Client: My target is the KfrA N-terminal DNA-binding domain-containing protein from Noviherbaspirillum pedocola, possibly just one domain of it: MDAATRAKRANIKKPTSMEDALMNRRRLQDMMEGAVLSDVQAACLLMEESGRPCGVRTLQHWLKGDASKVSNRCPDWAVLALEQGLKKRLPS

My starting design is a nanobody: QVQLVESGGGSVQAGGSLRLSCAASGVTDGIDMMGWFRQAPGKQREFVAAIVIRDGSTYYADSVKGRFTITRDNAKNTMYLQMDSLKPEDTAVYYCNAEVEESPGEIADYWGQGTQVTVSS

Predicted structure:
């Protein structure tokens, strides 16, 4: 599913809700477990795919923090970036 | 609260080497990670390398693995990027970044001003 299709489904103007953040958290956790990625490995893959800083503490807050705090909410872009990074590393 | 100053950029021929430095000052005890990013004109910013302060782990973009080495001198609060076997594709402005947890869940990114690296064929 391309980024434009995901954006249309998610209504790209909507900020990340707590519910969406918890769904994103679960998806990140599932991908990390399936690919046997440490927090540091996942953070680095996110940085490589996005060109954005994503330190281990940022990632840990997305995975474990109180999602009522907006700063702990895992954004949609992180899920997309990790998914794309893993596709590049796992040839079909 | 954190200031980052890059140095060491310049012009070299392909196959040459450069060493970049990033000196951190200010309130530095919250720095969790330091790294290098680069941006060529008209291109998206690209991750280059990072070092995790707590355990010294290092990570590199695939495009620079085996050619670039990131290190840190704890005594000087300074991070280095040794760039060997430089290619014209490495031409960019290189930025130092520090991620700082200033309070629980409050992550701030600090950036240096950038240093130009130009690699001619």
């Amino acid at each position: 599913m391309d980024a434009a299709t995901r954006a249309k489904r998610a209504n790209i103007k909507k900020p990340t809700s707590m519910e969406d953040a918890l769904m994103n958290r679960r998806r990140l956790q599932d991908m990390m477990e399936g690919a046997v990625l440490s927090d540091v490995q996942a953070a680095c893959l996110l940085m490589e795919e996005s060109g954005r800083p994503c330190g281990v503490r940022t990632l840990q807050h997305w995975l474990k923090g109180d999602a009522s705090k907006v700063s702990n909410r895992c954004p949609d872009w992180a899920v997309l970036a990790l998914e794309q990074g893993l596709k590049k590393r796992l040839p079909s | 609260q954190v200031q980052l100053v890059e140095s060491g950029g310049g012009s070299v021929q392909a196959g040459g080497s450069l060493r970049l430095s990033c000196a951190a000052s200010g309130v530095t005890d919250g720095i969790d990670m330091m790294g290098w990013f680069r941006q060529a004109p008209g291109k998206q910013r690209e991750f280059v390398a990072a070092i995790v302060i707590r355990d010294g782990s290092t990570y590199y973009a695939d495009s620079v693995k085996g050619r670039f080495t990131i290190t840190r001198d704890n005594a000087k609060n300074t991070m280095y990027l040794q760039m060997d076997s430089l290619k014209p594709e490495d031409t960019a402005v290189y930025y130092c970044n520090a991620e700082v947890e200033e309070s629980p869940g409050e992550i701030a990114d600090y950036w240096g001003q950038g240093t130009q690296v130009t690699v001619s064929s």

How does it sit?

Consultant: Every structure and outcome here is predicted, and none is measured. Numbering runs sequentially along each chain, not by an antibody scheme.

The binder's F37, N97, E99, D109 and W111 gather around P53 in a target loop. Binder M33, F47 and Y59 cover the helix carrying target V40, C44, M47 and E48. In CDR3, binder E99 hydrogen-bonds to target G55 and T58, while E101 pairs with target R57.

Client: The first step swaps the binder's CDR3 aspartate lying against target P53. What does D109N do?

Consultant: Predicted affinity increases, and this becomes the reference, the design that further swaps build on. N109 still rests on target P53, so a neutral amide probably suits that nonpolar ring better than a charge does.

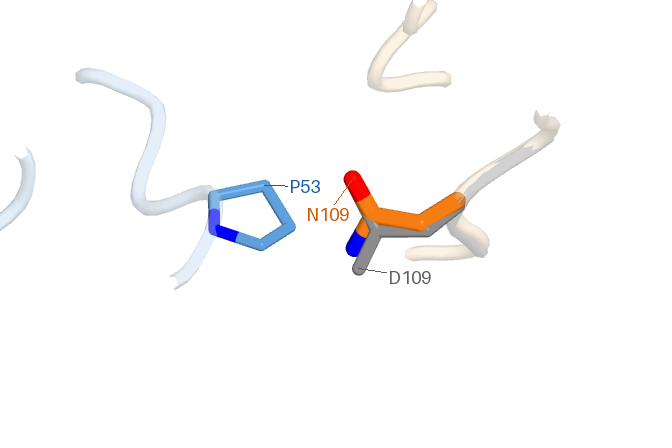
D109N is shown beside target P53, with the old side chain gray, the new one orange and the target blue. Only one of the repeated predictions is pictured each time, with dashes for its possible hydrogen bonds; the description keeps to bonds found in a majority of the models.

Client: What about Y59F, N97P and G105S together? Y59 touches target V40 and C44, N97 touches target P53, and the G105 backbone bonds to target H61 and S71.

Consultant: Predicted affinity decreases sharply, so the reference stays. F59 and P97 keep their partners, but S105 only grazes target S71. The pose shifts, and binder A61 and D62 lose their hold on target E48. Proline may distort the base of CDR3, though no swap is isolated.

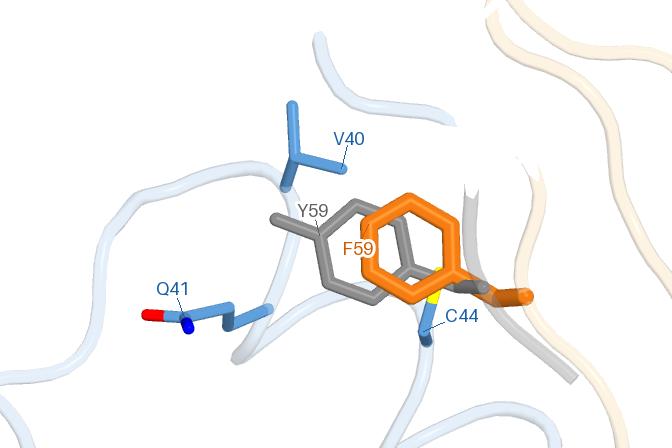
Y59F is shown with target V40, Q41 and C44.

Client: How do S57G and E106H fare? S57 in CDR2 has no lasting contact, while E106 in CDR3 forms a salt bridge with target K69.

Consultant: Predicted binding is about the same, and neither is kept. Neither new residue holds a contact, which suggests the salt bridge contributes little.

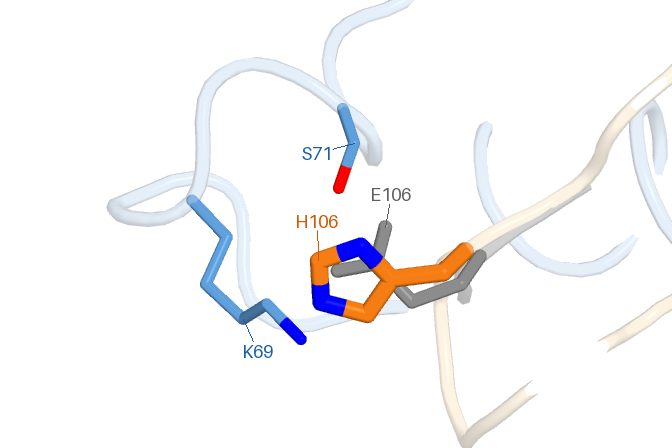
E106H is shown with target K69 and S71.

Client: And M33F with N109P? M33 in CDR1 lies against target M47 and G55, and N109 against target P53.

Consultant: The pair is predicted to diminish binding and is dropped. F33 keeps both partners, but P109 leaves target P53, and binder E101 loses its bond to target H61. Either the bulky ring or the rigid proline could be responsible.

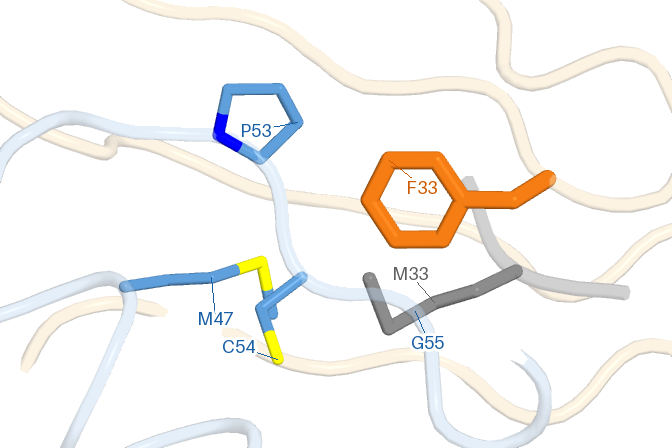
M33F is shown with target M47, P53, C54 and G55.

Client: What does M33L alone do at that spot beside target M47 and G55?

Consultant: Predicted affinity decreases, so methionine stays. Leucine touches target G55 but loses M47, perhaps because a branched chain lacks methionine's flexible reach.

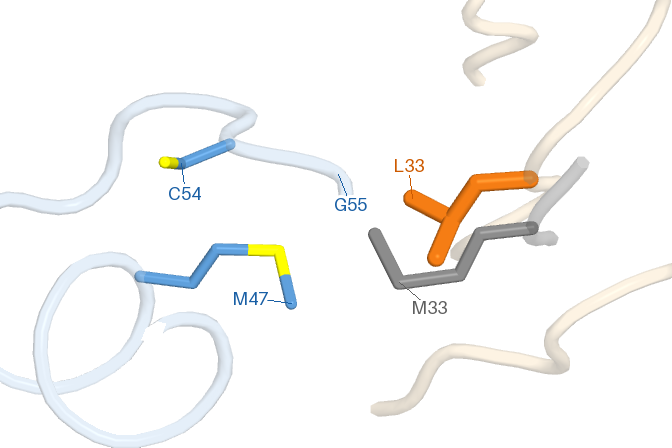
M33L is shown with target M47, C54 and G55.

Client: In the reference, I107 in CDR3 leans on target R57. What about I107W?

Consultant: It is predicted to diminish binding and is set aside. Tryptophan touches target R57, T58 and H61 and hydrogen-bonds to T58, but binder E101 loses its bond to H61. The large ring may crowd its neighbours, so extra contacts need not mean a better fit.

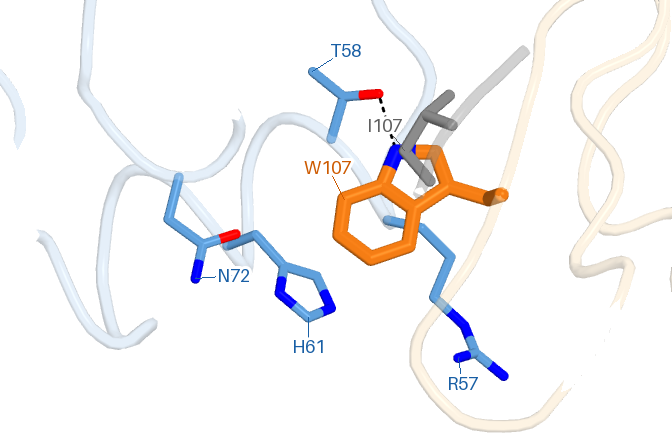
I107W is shown with target R57, T58, H61 and N72.

Client: E99 touches target C54 and bonds to target T58 and the G55 backbone. Does E99D matter?

Consultant: Predicted affinity holds level, and the reference stands. Aspartate keeps those hydrogen bonds, which probably explains the tolerance, although some bonds elsewhere disappear.

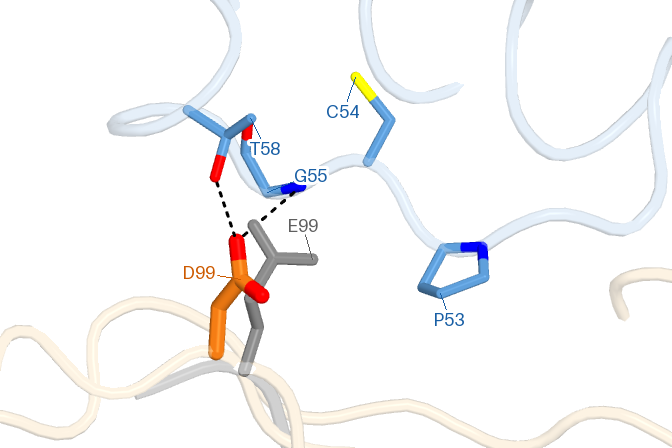
E99D is shown with target P53, C54, G55 and T58.

Client: This step combines V52D, G105D and N109H. V52 in CDR2 grazes target V40, G105 bonds to target H61 and S71, and N109 meets target P53.

Consultant: There is no clear change in predicted binding, so none is adopted. D52 has no stable partner, and H109 stays on target P53. D105 touches target K69, keeps the backbone bond to S71 and adds a bond to N72. Gains and losses may cancel.

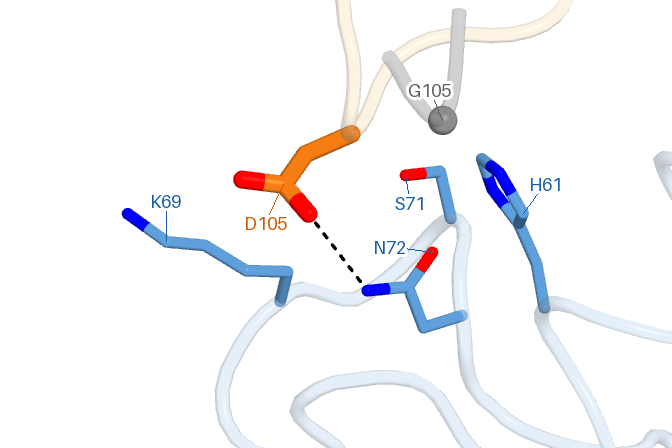
G105D is shown with target H61, K69, S71 and N72.

Client: E101 makes a salt bridge with target R57 and a hydrogen bond to H61. What follows from E101D?

Consultant: Predicted affinity decreases, and glutamate stays. The shorter acid keeps target R57 but loses H61. Holding the salt bridge with less reach may strain the loop.

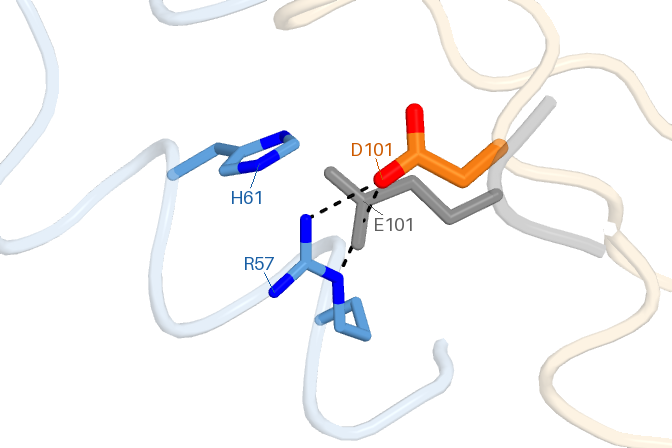
E101D is shown with target R57 and H61.

Client: What about N97G, where the asparagine sits against target P53?

Consultant: This is predicted to diminish binding greatly, and it is rejected. Glycine loses the contact, and binder M33 moves from target G55 toward P53. Removing the side chain probably leaves a gap and loosens the base of CDR3.

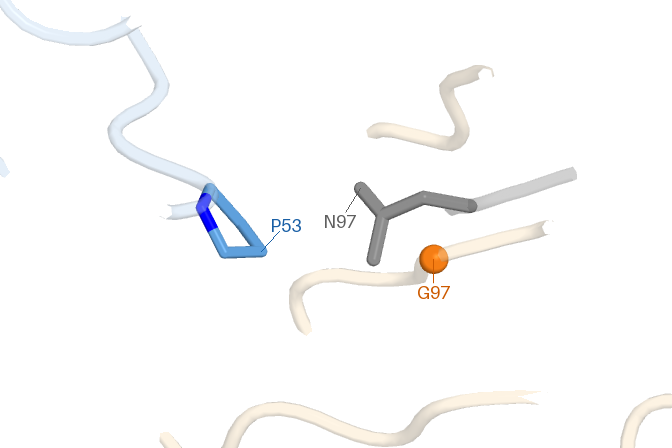
N97G is shown with target P53.

Client: How about V52M, G105D and A108S? V52 skims target V40, G105 bonds to target H61 and S71, and A108 in CDR3 has no regular partner.

Consultant: Together they are predicted to boost binding, and all enter the reference. M52 reaches target V56, D105 again engages target K69, S71 and N72, and S108 stays free. Added nonpolar contact from methionine is a plausible reason, but the credit belongs to the set.

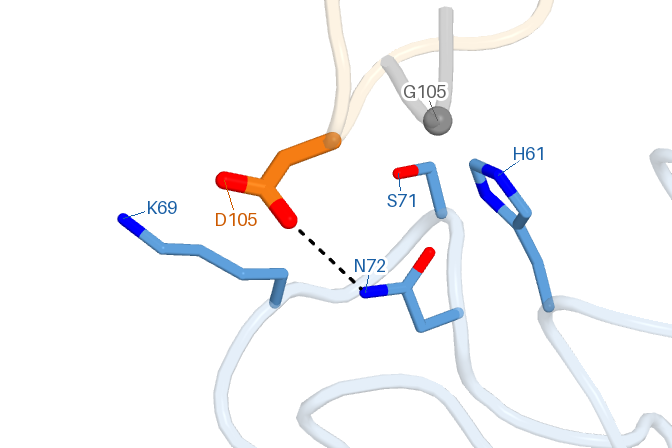
G105D is shown with target H61, K69, S71 and N72.

Client: E99 still meets target C54, G55 and T58. What does E99N do?

Consultant: Predicted affinity decreases, so E99 remains. Asparagine bonds to target T58 and touches G55, but loses the bond to the G55 backbone. An amide may be a poorer acceptor there than an acid.

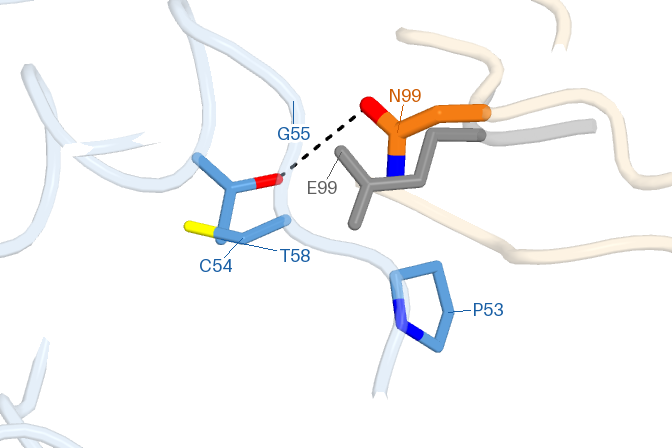
E99N is shown with target P53, C54, G55 and T58.

Client: And M33V with E106S? M33 now touches target M47, P53 and G55, while E106 just brushes target S71.

Consultant: They are predicted to diminish binding and are discarded. V33 only skims target G55, and S106 has no lasting contact. Valine's short reach is the likelier cause, given the leucine result.

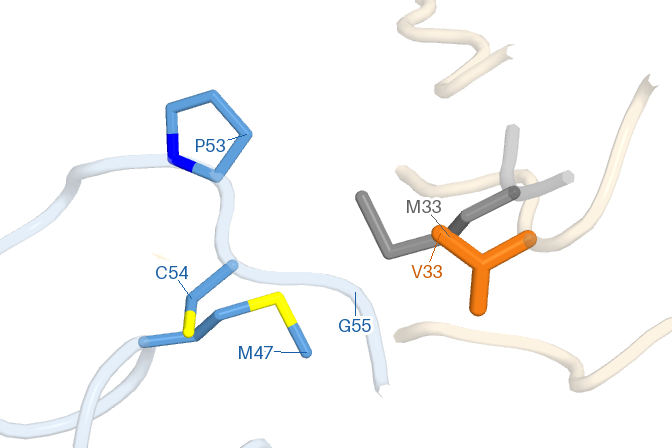
M33V is shown with target M47, P53, C54 and G55.

Client: What about E106H alone, at that light contact with target S71?

Consultant: Predicted affinity is essentially unchanged, as is the reference. Histidine only brushes target H61 and S71, probably too lightly to matter.

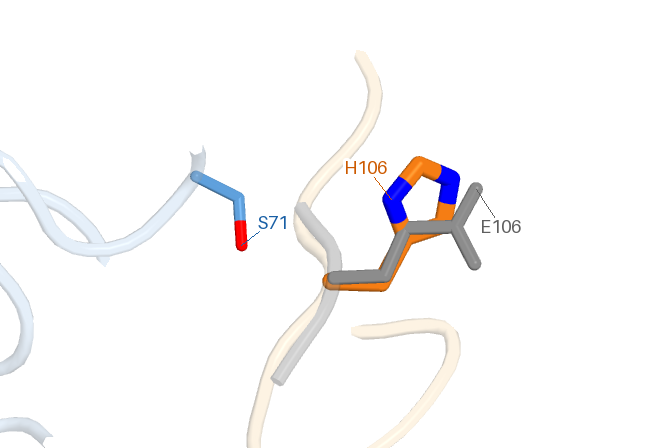
E106H is shown with target S71.

Client: Now take Y59H, E99T and D105L. Y59 covers target V40 and C44, E99 bonds to target G55 and T58, and D105 meets target K69, S71 and N72.

Consultant: Predicted binding stays about level, and the set is not kept. H59 retains its partners, T99 loses its hydrogen bonds, and L105 loses target N72. Elsewhere, binder D32 gains a bond to the target V56 backbone and E101 settles against target R57, which may compensate.

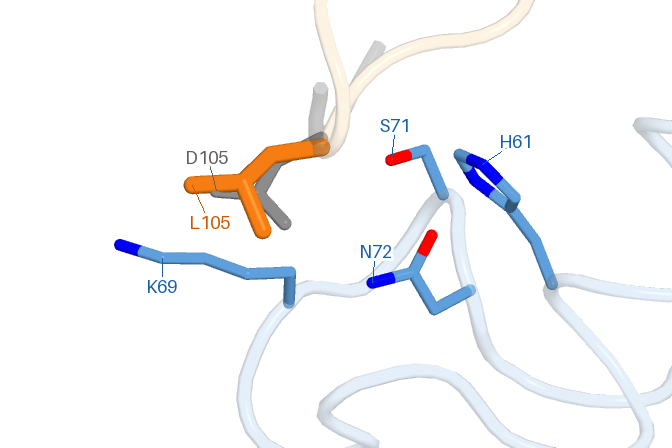
D105L is shown with target H61, K69, S71 and N72.

Client: What do S57G and E106H do on the current reference? S57 still has no stable partner, and E106 grazes target S71.

Consultant: Predicted affinity increases, making this the new reference. G57 stays free and H106 skims target H61 and S71, while binder M52 gains target G55. Since E106H alone is neutral, S57G appears to matter, perhaps by letting CDR2 settle around M52, which the earlier step with this pair lacks.

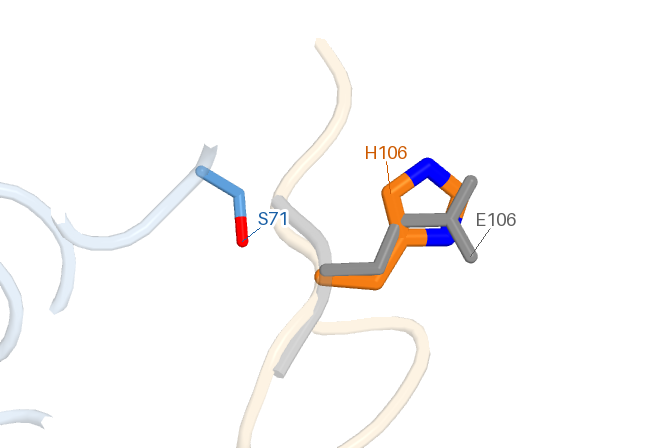
E106H is shown with target S71.

Client: E101 still pairs with target R57 and bonds to H61. What about E101A?

Consultant: Predicted affinity hardly moves, so E101 stays. Alanine simply rests against target R57, while binder D32 takes up a salt bridge with it. That bridge also appears with E101D, so the contacts don't fully explain why alanine fares better.

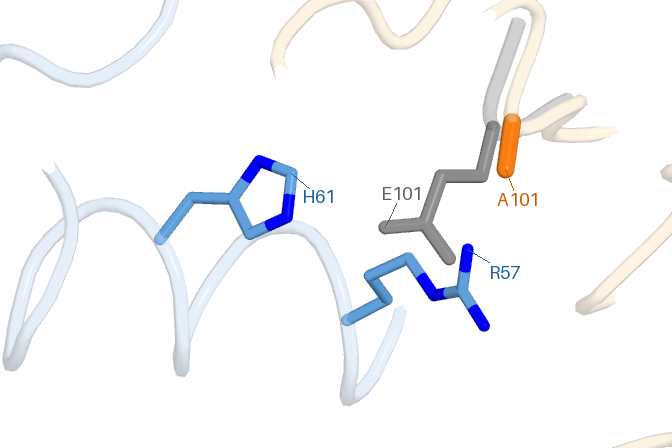
E101A is shown with target R57 and H61.

Client: D32 in CDR1 touches target R57 and bonds to its backbone. What does D32Y do?

Consultant: It is predicted to diminish binding and is left out. Tyrosine touches target G55 and R57 and bonds to T58, but binder M33 loses target P53 and C54, and binder M52 loses target V40. The ring seems to gain contacts at its neighbours' expense.

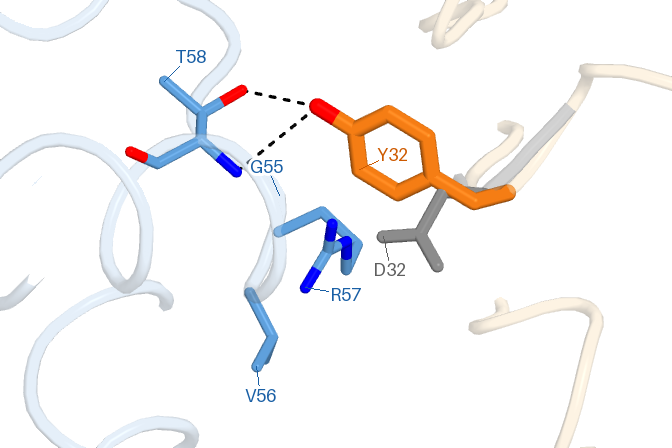
D32Y is shown with target G55, V56, R57 and T58.

Client: Which design is best overall?

Consultant: The one carrying V52M, S57G, G105D, E106H, A108S and D109N. Its predicted affinity is far above the start's, and its interface is modelled with confidence: QVQLVESGGGSVQAGGSLRLSCAASGVTDGIDMMGWFRQAPGKQREFVAAIMIRDGGTYYADSVKGRFTITRDNAKNTMYLQMDSLKPEDTAVYYCNAEVEESPDHISNYWGQGTQVTVSS

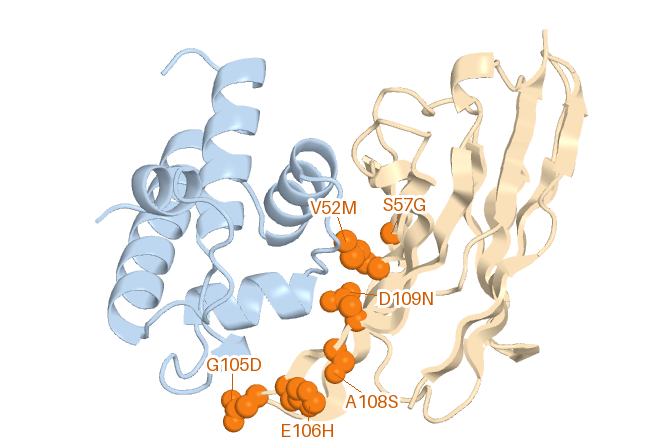
The final complex is shown with the target pale blue, the binder pale orange and the side chains that differ from the start as orange spheres.

Client: So what does this target want from a binder?

Consultant: The predictions favor enclosing target P53 with binder F37, W111, N97 and a neutral N109, while F47 and Y59 cover the adjoining helix. They favor flexible methionine at binder position 33 and, in combination with other swaps, M52 with G57, and D105 facing target K69, S71 and N72. An acid at binder 99 suits target G55 and T58, though threonine is tolerated in one combination. Beside target R57, binder 101 accepts glutamate or alanine.

They disfavor glycine at binder 97 most clearly, and possibly proline there. They also argue against shorter, branched chains at 33, asparagine at 99, aspartate at 101, and large aromatic rings at 32 or 107, even when those rings add contacts.